# Mutating a nanobody against an IrrE N-terminal-like domain-containing protein

Target, an IrrE N-terminal-like domain-containing protein from Paenibacillus: MDDLIGKLTRRFKTNCPFRISEYLNIDVWFCDLGSNTRGLYYRKLRRRYIAIHEGLDEPWQRFVCAHELGHDRLHPGISRFFLDEHSFFTAGKLERQANKFALRLLTSGEYIQQGESVEEFLRRNNIPPELSEFYY

Starting nanobody, numbered sequentially along the chain: QVQLQESGGGLVQPGGSLRLSCAASGFNFGYYRMSWVRQAPGEGREWVSSIYGFSGRTYYADSVKGRFTIARDNVKNTLYLLMDSLKSDDTAVYYCARSGPGGEPDSWGQGTQVTVSS

Computed backbone of the complex, before any changes:
Amino acid sequence: MDDLIGKLTRRFKTNCPFRISEYLNIDVWFCDLGSNTRGLYYRKLRRRYIAIHEGLDEPWQRFVCAHELGHDRLHPGISRFFLDEHSFFTAGKLERQANKFALRLLTSGEYIQQGESVEEFLRRNNIPPELSEFYY
Amino acid sequence: QVQLQESGGGLVQPGGSLRLSCAASGFNFGYYRMSWVRQAPGEGREWVSSIYGFSGRTYYADSVKGRFTIARDNVKNTLYLLMDSLKSDDTAVYYCARSGPGGEPDSWGQGTQVTVSS
Repeated sequence: MDDLIGKLTRRFKTNCPFRISEYLNIDVWFCDLGSNTRGLYYRKLRRRYIAIHEGLDEPWQRFVCAHELGHDRLHPGISRFFLDEHSFFTAGKLERQANKFALRLLTSGEYIQQGESVEEFLRRNNIPPELSEFYY
Repeated sequence: QVQLQESGGGLVQPGGSLRLSCAASGFNFGYYRMSWVRQAPGEGREWVSSIYGFSGRTYYADSVKGRFTIARDNVKNTLYLLMDSLKSDDTAVYYCARSGPGGEPDSWGQGTQVTVSS
């Protein structure tokens, strides 16, 4: 995982998931996904897409993009993933891997400091602090 | 409400240059892929160029590569098309377009006329 993230960030000179997705020719879109879905990764006609719920705040939109990018990099055999509101913290193995990918990408080049909580570390990296359980 | 307004068109001689502008408002401009599309008299709309919001990557139709440059200013919410070495075949109404979900344009401006004539 960290090897893959290091290759991405060195190749594209950024840890921004929006920029990385565009460089990888993944179409990133913002739309109303309803009340139950935060994000969607899918493949259609040899194109790759990330849809992000437009009602999310910026830190969540950024995390959702990184999460769905994680599916593209880690789970190439599966053509659709939903990031659902209700199953987010009880997600299976693939969703937990995508969450970890997202946090490691978004904190790439940053380290938790002495006396800093995980929540404080995530916050200064513009990451929703409620995601702290996926840091470990 | 999404608003797109093109400007900068006009009459120019072959080999000349023009800069088109598109002022955007009513949406988060920096999030969206933007395109120039043109329509010559009696023809369908032809895609000219696109530019991505986050990466700034650009794409061009073969008919304009090396002559046209697409650019954007995400601070001023403005899209540009710099046209050099203009030919009579470039005569068209030029439209600014925003890409919607699924990659298709979902919003258009009114267009600006470019006429290349000696």

Every structure and outcome here comes from computation, not from laboratory measurement.

## Tyr31His

For the Tyr31His variant, we'd expect stronger binding than the starting nanobody's. In CDR1, Tyr31 rests against target Phe30 and hydrogen-bonds to target Gln61. Histidine keeps the Phe30 contact but gives up the hydrogen bond. A smaller ring may fit this spot better, although the contacts alone don't explain the gain. This variant becomes the working design.

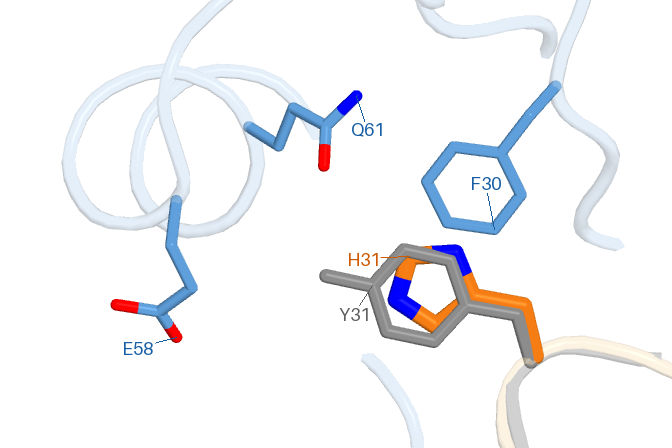
Tyr31His, with the old side chain in gray, the new one in orange, and target Phe30, Glu58 and Gln61 in blue. Only one of the repeated predictions is pictured each time, with dashes for its possible hydrogen bonds; the text goes by what most predictions agree on, which may be fewer bonds.

## Ser55Thr

In the Ser55Thr mutant, predicted binding is roughly preserved. Ser55, in CDR2, hydrogen-bonds to target Glu22 through both backbone and side chain, and lies against target Glu22 and Tyr23. Threonine retains the hydroxyl and these contacts, and with its extra methyl group it also reaches target Arg19. That brings no clear benefit, so the working design keeps serine.

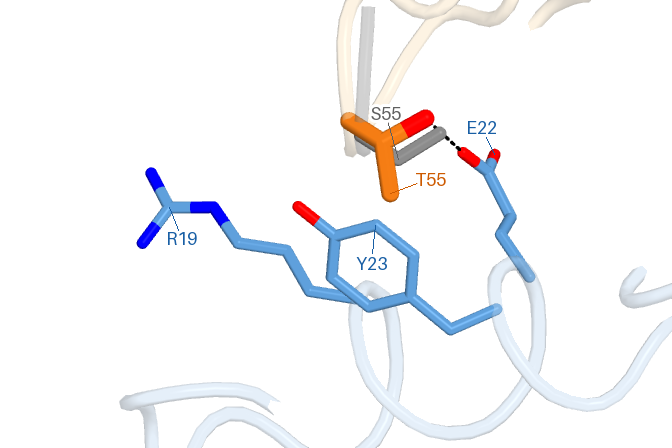
Ser55Thr beside target Arg19, Glu22 and Tyr23.

## Asp106Trp

According to the structural model, Asp106Trp greatly decreases binding. Neither residue makes a lasting target contact from this CDR3 position, yet hydrogen bonds shift elsewhere. The backbone of binder Gly102 switches from target Asp27 to Tyr42, and binder Phe54 loses its backbone bond to target Arg19. Binder Tyr52 and Arg57 gain bonds to target Arg47 and Tyr23, respectively. Replacing a small acid with a bulky ring may reshape the loop and disturb the docking. Asp106 stays.

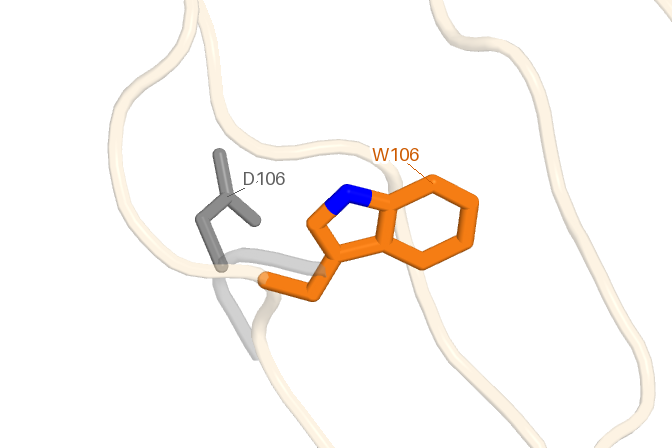
Asp106Trp, with the old binder overlaid on the new pose and no target residue near enough to draw.

## His31Tyr/Tyr52Phe

Against the target, His31Tyr/Tyr52Phe is predicted to perform worse than the working design. Tyr31 recovers its hydrogen bond to target Gln61, while position 52 in CDR2 loses its hydroxyl but still leans on target Glu22. Undoing the earlier histidine gain could account for the decline, leaving the effect of Phe52 unknown. Neither mutation is kept.

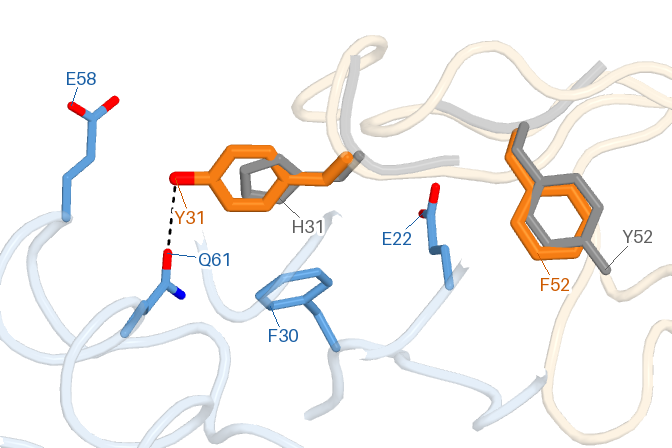
His31Tyr/Tyr52Phe with target Glu22, Phe30, Glu58 and Gln61.

## Tyr52Glu

For the Tyr52Glu variant, the computed strength of binding holds about steady. Glutamate touches target Glu22 as tyrosine does, but brings two negative charges close together. The apparent tolerance suggests that position 52 doesn't strictly need an aromatic ring. With no clear gain, the working design retains Tyr52.

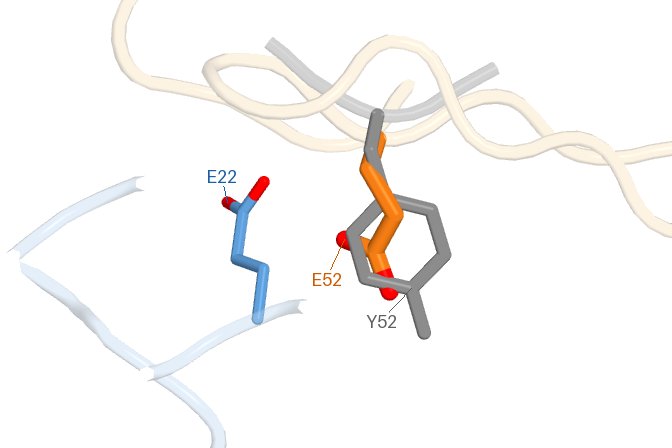
Tyr52Glu next to target Glu22.

## Tyr52Lys

With Tyr52Lys, we'd expect weaker binding than the working design's. Lysine looks like a natural partner for target Glu22, yet it lies against that residue without forming a salt bridge. Nearby, binder Ser55 loses its packing against target Glu22, as does binder Arg57 against target Tyr23. Lysine may unsettle the neighboring loop, and charge pairing alone is evidently a poor guide here. The mutation is dropped.

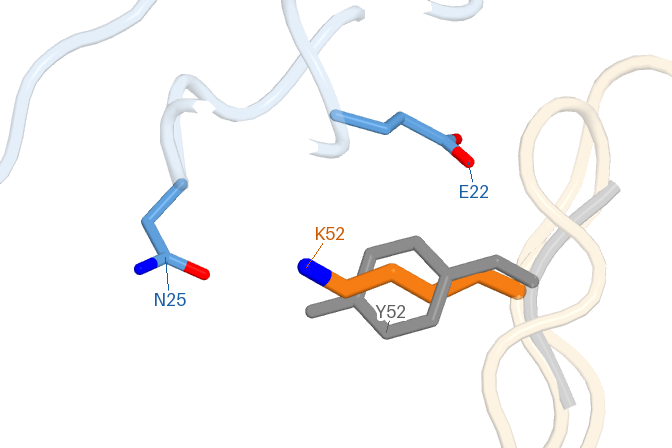
Tyr52Lys with target Glu22 and Asn25.

## Tyr52Glu/Phe54Arg

In the Tyr52Glu/Phe54Arg mutant, predicted binding is sharply diminished. In the working design, Phe54 of CDR2 nestles among target Phe18, Arg19, Glu22 and Phe30, and its backbone hydrogen-bonds to Arg19 and Glu22. The variant cannot be placed reliably on the target, so its contacts are unknown.

Because Tyr52Glu alone is tolerated, Phe54Arg is the likely cause. It would put a positive charge into a partly aromatic site beside target Arg19. Both mutations are discarded.

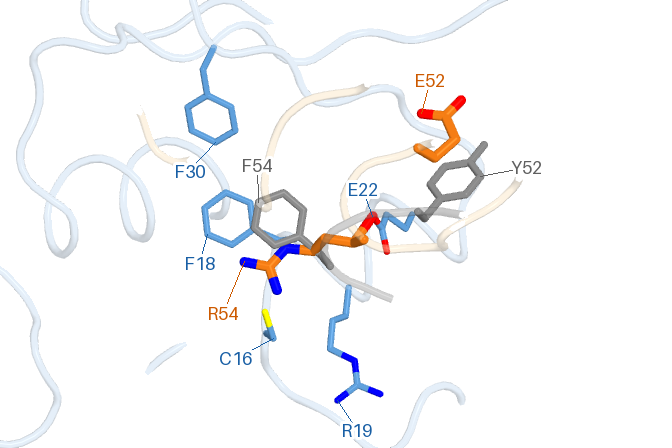
Tyr52Glu/Phe54Arg with target Cys16, Phe18, Arg19, Glu22 and Phe30.

## Phe54Tyr

The model indicates that Phe54Tyr decreases binding. Tyrosine still meets target Phe18, Arg19 and Glu22, but trades target Phe30 for Cys16 and loses the backbone bond to Arg19. Binder Ser55 also stops packing against target Glu22.

New contacts in CDR1 fail to compensate: binder His31 reaches target Phe18 and Gln61, and binder Tyr32 settles against target Phe30. The added hydroxyl appears to shift the ring out of its preferred seat. Phe54 is retained.

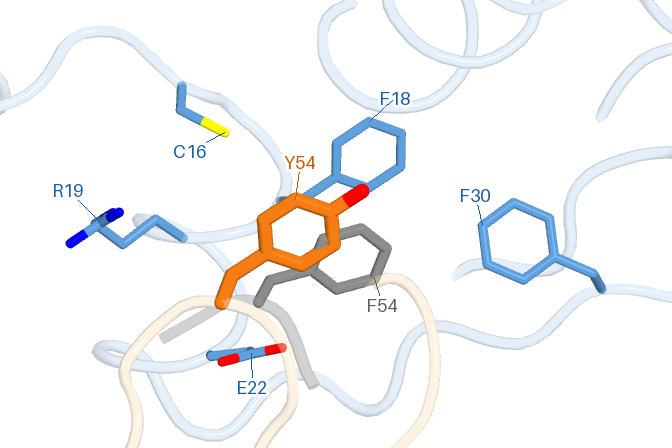
Phe54Tyr among target Cys16, Phe18, Arg19, Glu22 and Phe30.

## Phe54Thr

The Phe54Thr variant is predicted to perform far worse against the target than the working design. No dependable binding arrangement emerges, so there are no new contacts to compare. Short, polar threonine probably cannot fill the space that phenylalanine occupies between target Phe18 and Phe30. The working design is unchanged.

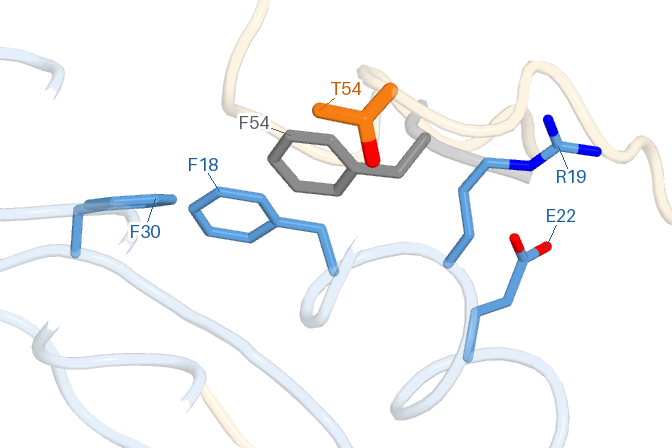
Phe54Thr with target Phe18, Arg19, Glu22 and Phe30.

## Arg33Ile/Tyr52His

For Arg33Ile/Tyr52His, the modelled strength of binding shrinks drastically. In the working design, Arg33 of CDR1 sits near the like-charged target Arg47, and binder Tyr52 rests on target Glu22. Removing the positive charge might seem helpful, but the variant's placement on the target becomes uncertain.

Arg33 forms a salt bridge with target Asp27 in the starting complex, which isoleucine could not do. Neither mutation is tested alone, however, so the loss cannot be assigned to either. Both are left behind.

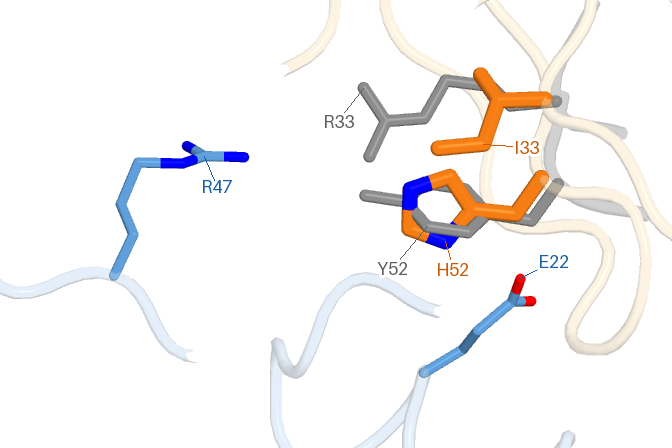
Arg33Ile/Tyr52His with target Glu22 and Arg47.

## Gly53Ala

For the Gly53Ala variant, we'd expect binding to be stronger than the working design's. Both glycine and alanine only graze target Glu22, and binder Ser55 loses its packing against that residue, so the contacts offer no explanation. Alanine restricts the backbone more than glycine does and may steady CDR2 beside binder Phe54. Ala53 joins His31 in the working design.

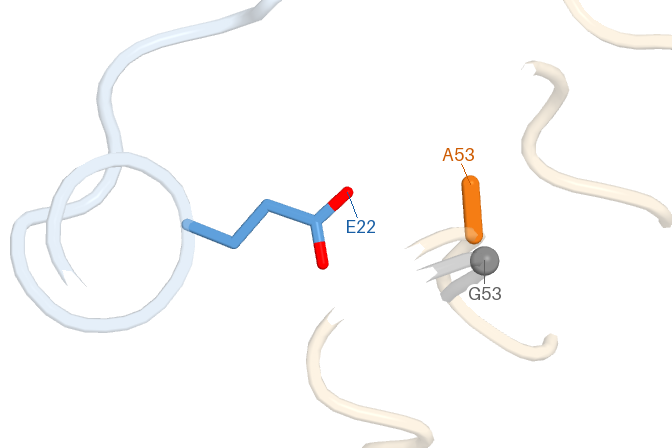
Gly53Ala near target Glu22.

## Tyr32Phe/Ser55Thr

In the Tyr32Phe/Ser55Thr mutant, predicted binding is enhanced. Position 32 in CDR1 makes only glancing contact with target Phe30, with or without its hydroxyl. Thr55 keeps serine's hydrogen bonds to target Glu22 and its contact with target Tyr23, while adding packing against target Arg19 and Glu22.

It is tempting to credit threonine, but Ser55Thr alone makes little difference in the earlier Gly53 background. The gain could come from Phe32, from Thr55 alongside Ala53, or from their combination. Both mutations are carried forward.

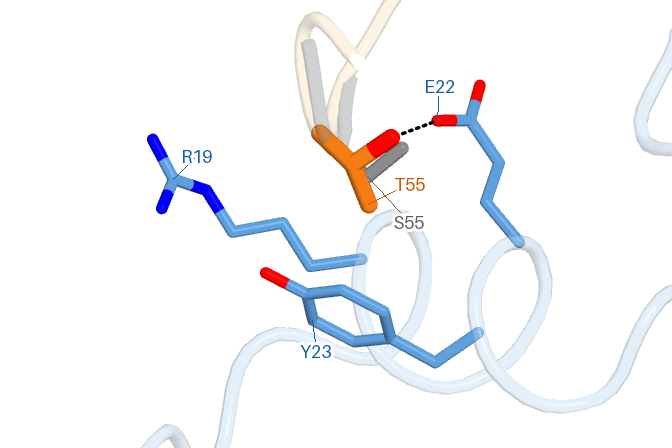
The Ser55Thr mutation with target Arg19, Glu22 and Tyr23.

## His31Tyr

According to the structural model, His31Tyr decreases binding. Tyrosine keeps histidine's contact with target Phe30 and again adds a hydrogen bond to target Gln61. The preference for histidine thus survives the changes at binder positions 32, 53 and 55, a reminder that an extra hydrogen bond need not improve an interface. His31 stays.

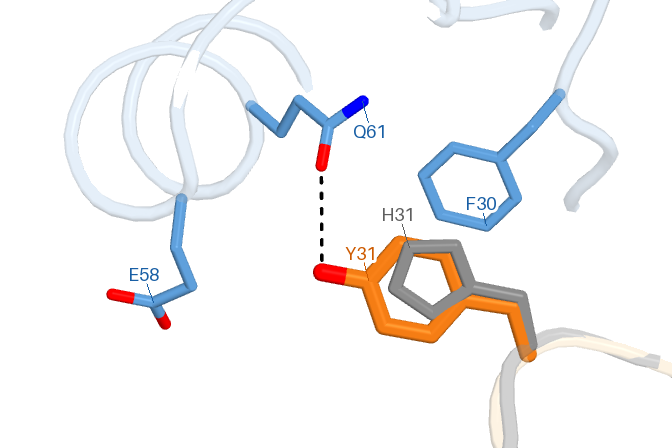
His31Tyr beside target Phe30, Glu58 and Gln61.

## Ala53Tyr

Against the target, Ala53Tyr is expected to perform much worse than the working design. In the current complex, the backbone of Ala53 hydrogen-bonds to target Glu22. Tyrosine loses that bond and merely brushes the glutamate. A large ring probably cannot fit here without displacing the CDR2 backbone, so alanine is kept.

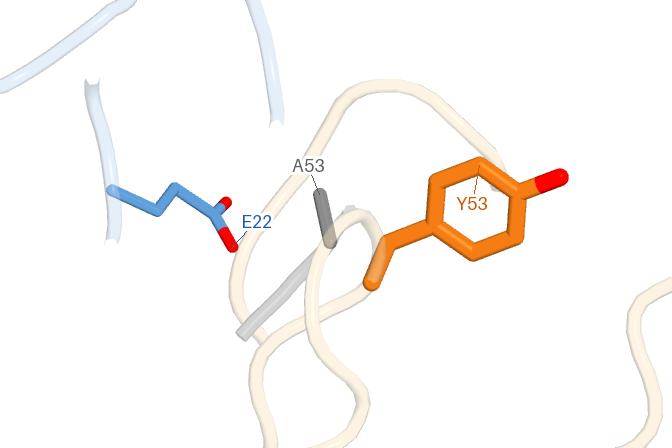
Ala53Tyr near target Glu22.

## Phe54Met

For the Phe54Met variant, the predicted strength of binding falls steeply. Methionine touches the same target residues as phenylalanine: Phe18, Arg19, Glu22 and Phe30. However, the backbone bond to target Arg19 disappears, binder Ala53 loses its bond to target Glu22, and binder Pro101 loses its packing against target Tyr49. Hydrophobicity alone seems insufficient, and a flat, rigid ring may be needed to hold the surrounding contacts in place. Phe54 remains.

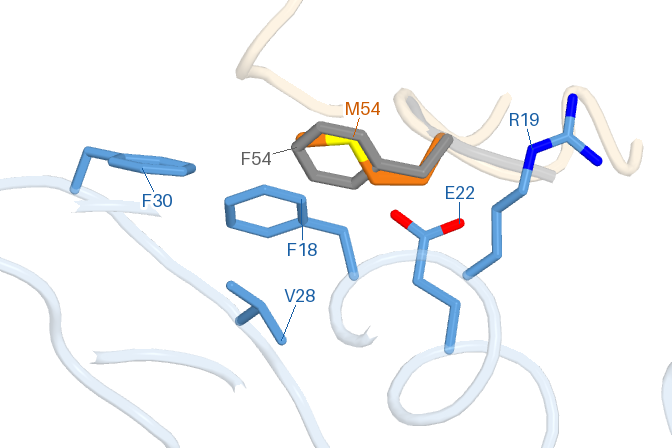
Phe54Met among target Phe18, Arg19, Glu22, Val28 and Phe30.

## The final design: Tyr31His/Tyr32Phe/Gly53Ala/Ser55Thr

The best design carries these four mutations. It is predicted to bind far better than the starting nanobody, and its interface is modelled with confidence.

Final sequence: QVQLQESGGGLVQPGGSLRLSCAASGFNFGHFRMSWVRQAPGEGREWVSSIYAFTGRTYYADSVKGRFTIARDNVKNTLYLLMDSLKSDDTAVYYCARSGPGGEPDSWGQGTQVTVSS

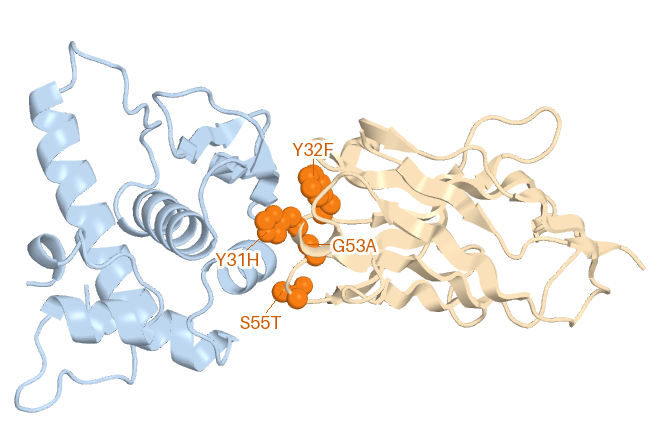
The whole final complex, with the target in pale blue, the binder in pale orange, and side chains that differ from the start as orange spheres.

## What this target wants from a binder

The predictions favor a CDR2 that fits closely against the target's helical residues Phe18, Arg19, Glu22 and Tyr23. Binder Phe54 is central, also reaching target Phe30 on a strand, and no replacement tried matches its plain aromatic ring. Beside it, the favored design has a small alanine at 53 and a hydroxyl-bearing threonine at 55, both hydrogen-bonded to target Glu22, while binder Arg57 lies against target Tyr23. Binder position 52 accepts tyrosine or glutamate.

In CDR1, the predictions prefer histidine to tyrosine at 31, against target Phe30. Binder Phe32 is supported only together with Thr55. Binder Arg33, which pairs with target Asp27 in the final model, is prudent to keep. In CDR3, Pro101 rests on target Trp29 and Tyr49, and the Gly102 backbone bonds to target Asp27 and Arg47, though neither binder position is tested by mutation.

On the binder, the predictions argue against polar, charged or flexible replacements at 54, a bulky ring at 53, lysine at 52, and tryptophan at 106, even though that position has no steady target contact. They favor modest changes around an intact Phe54.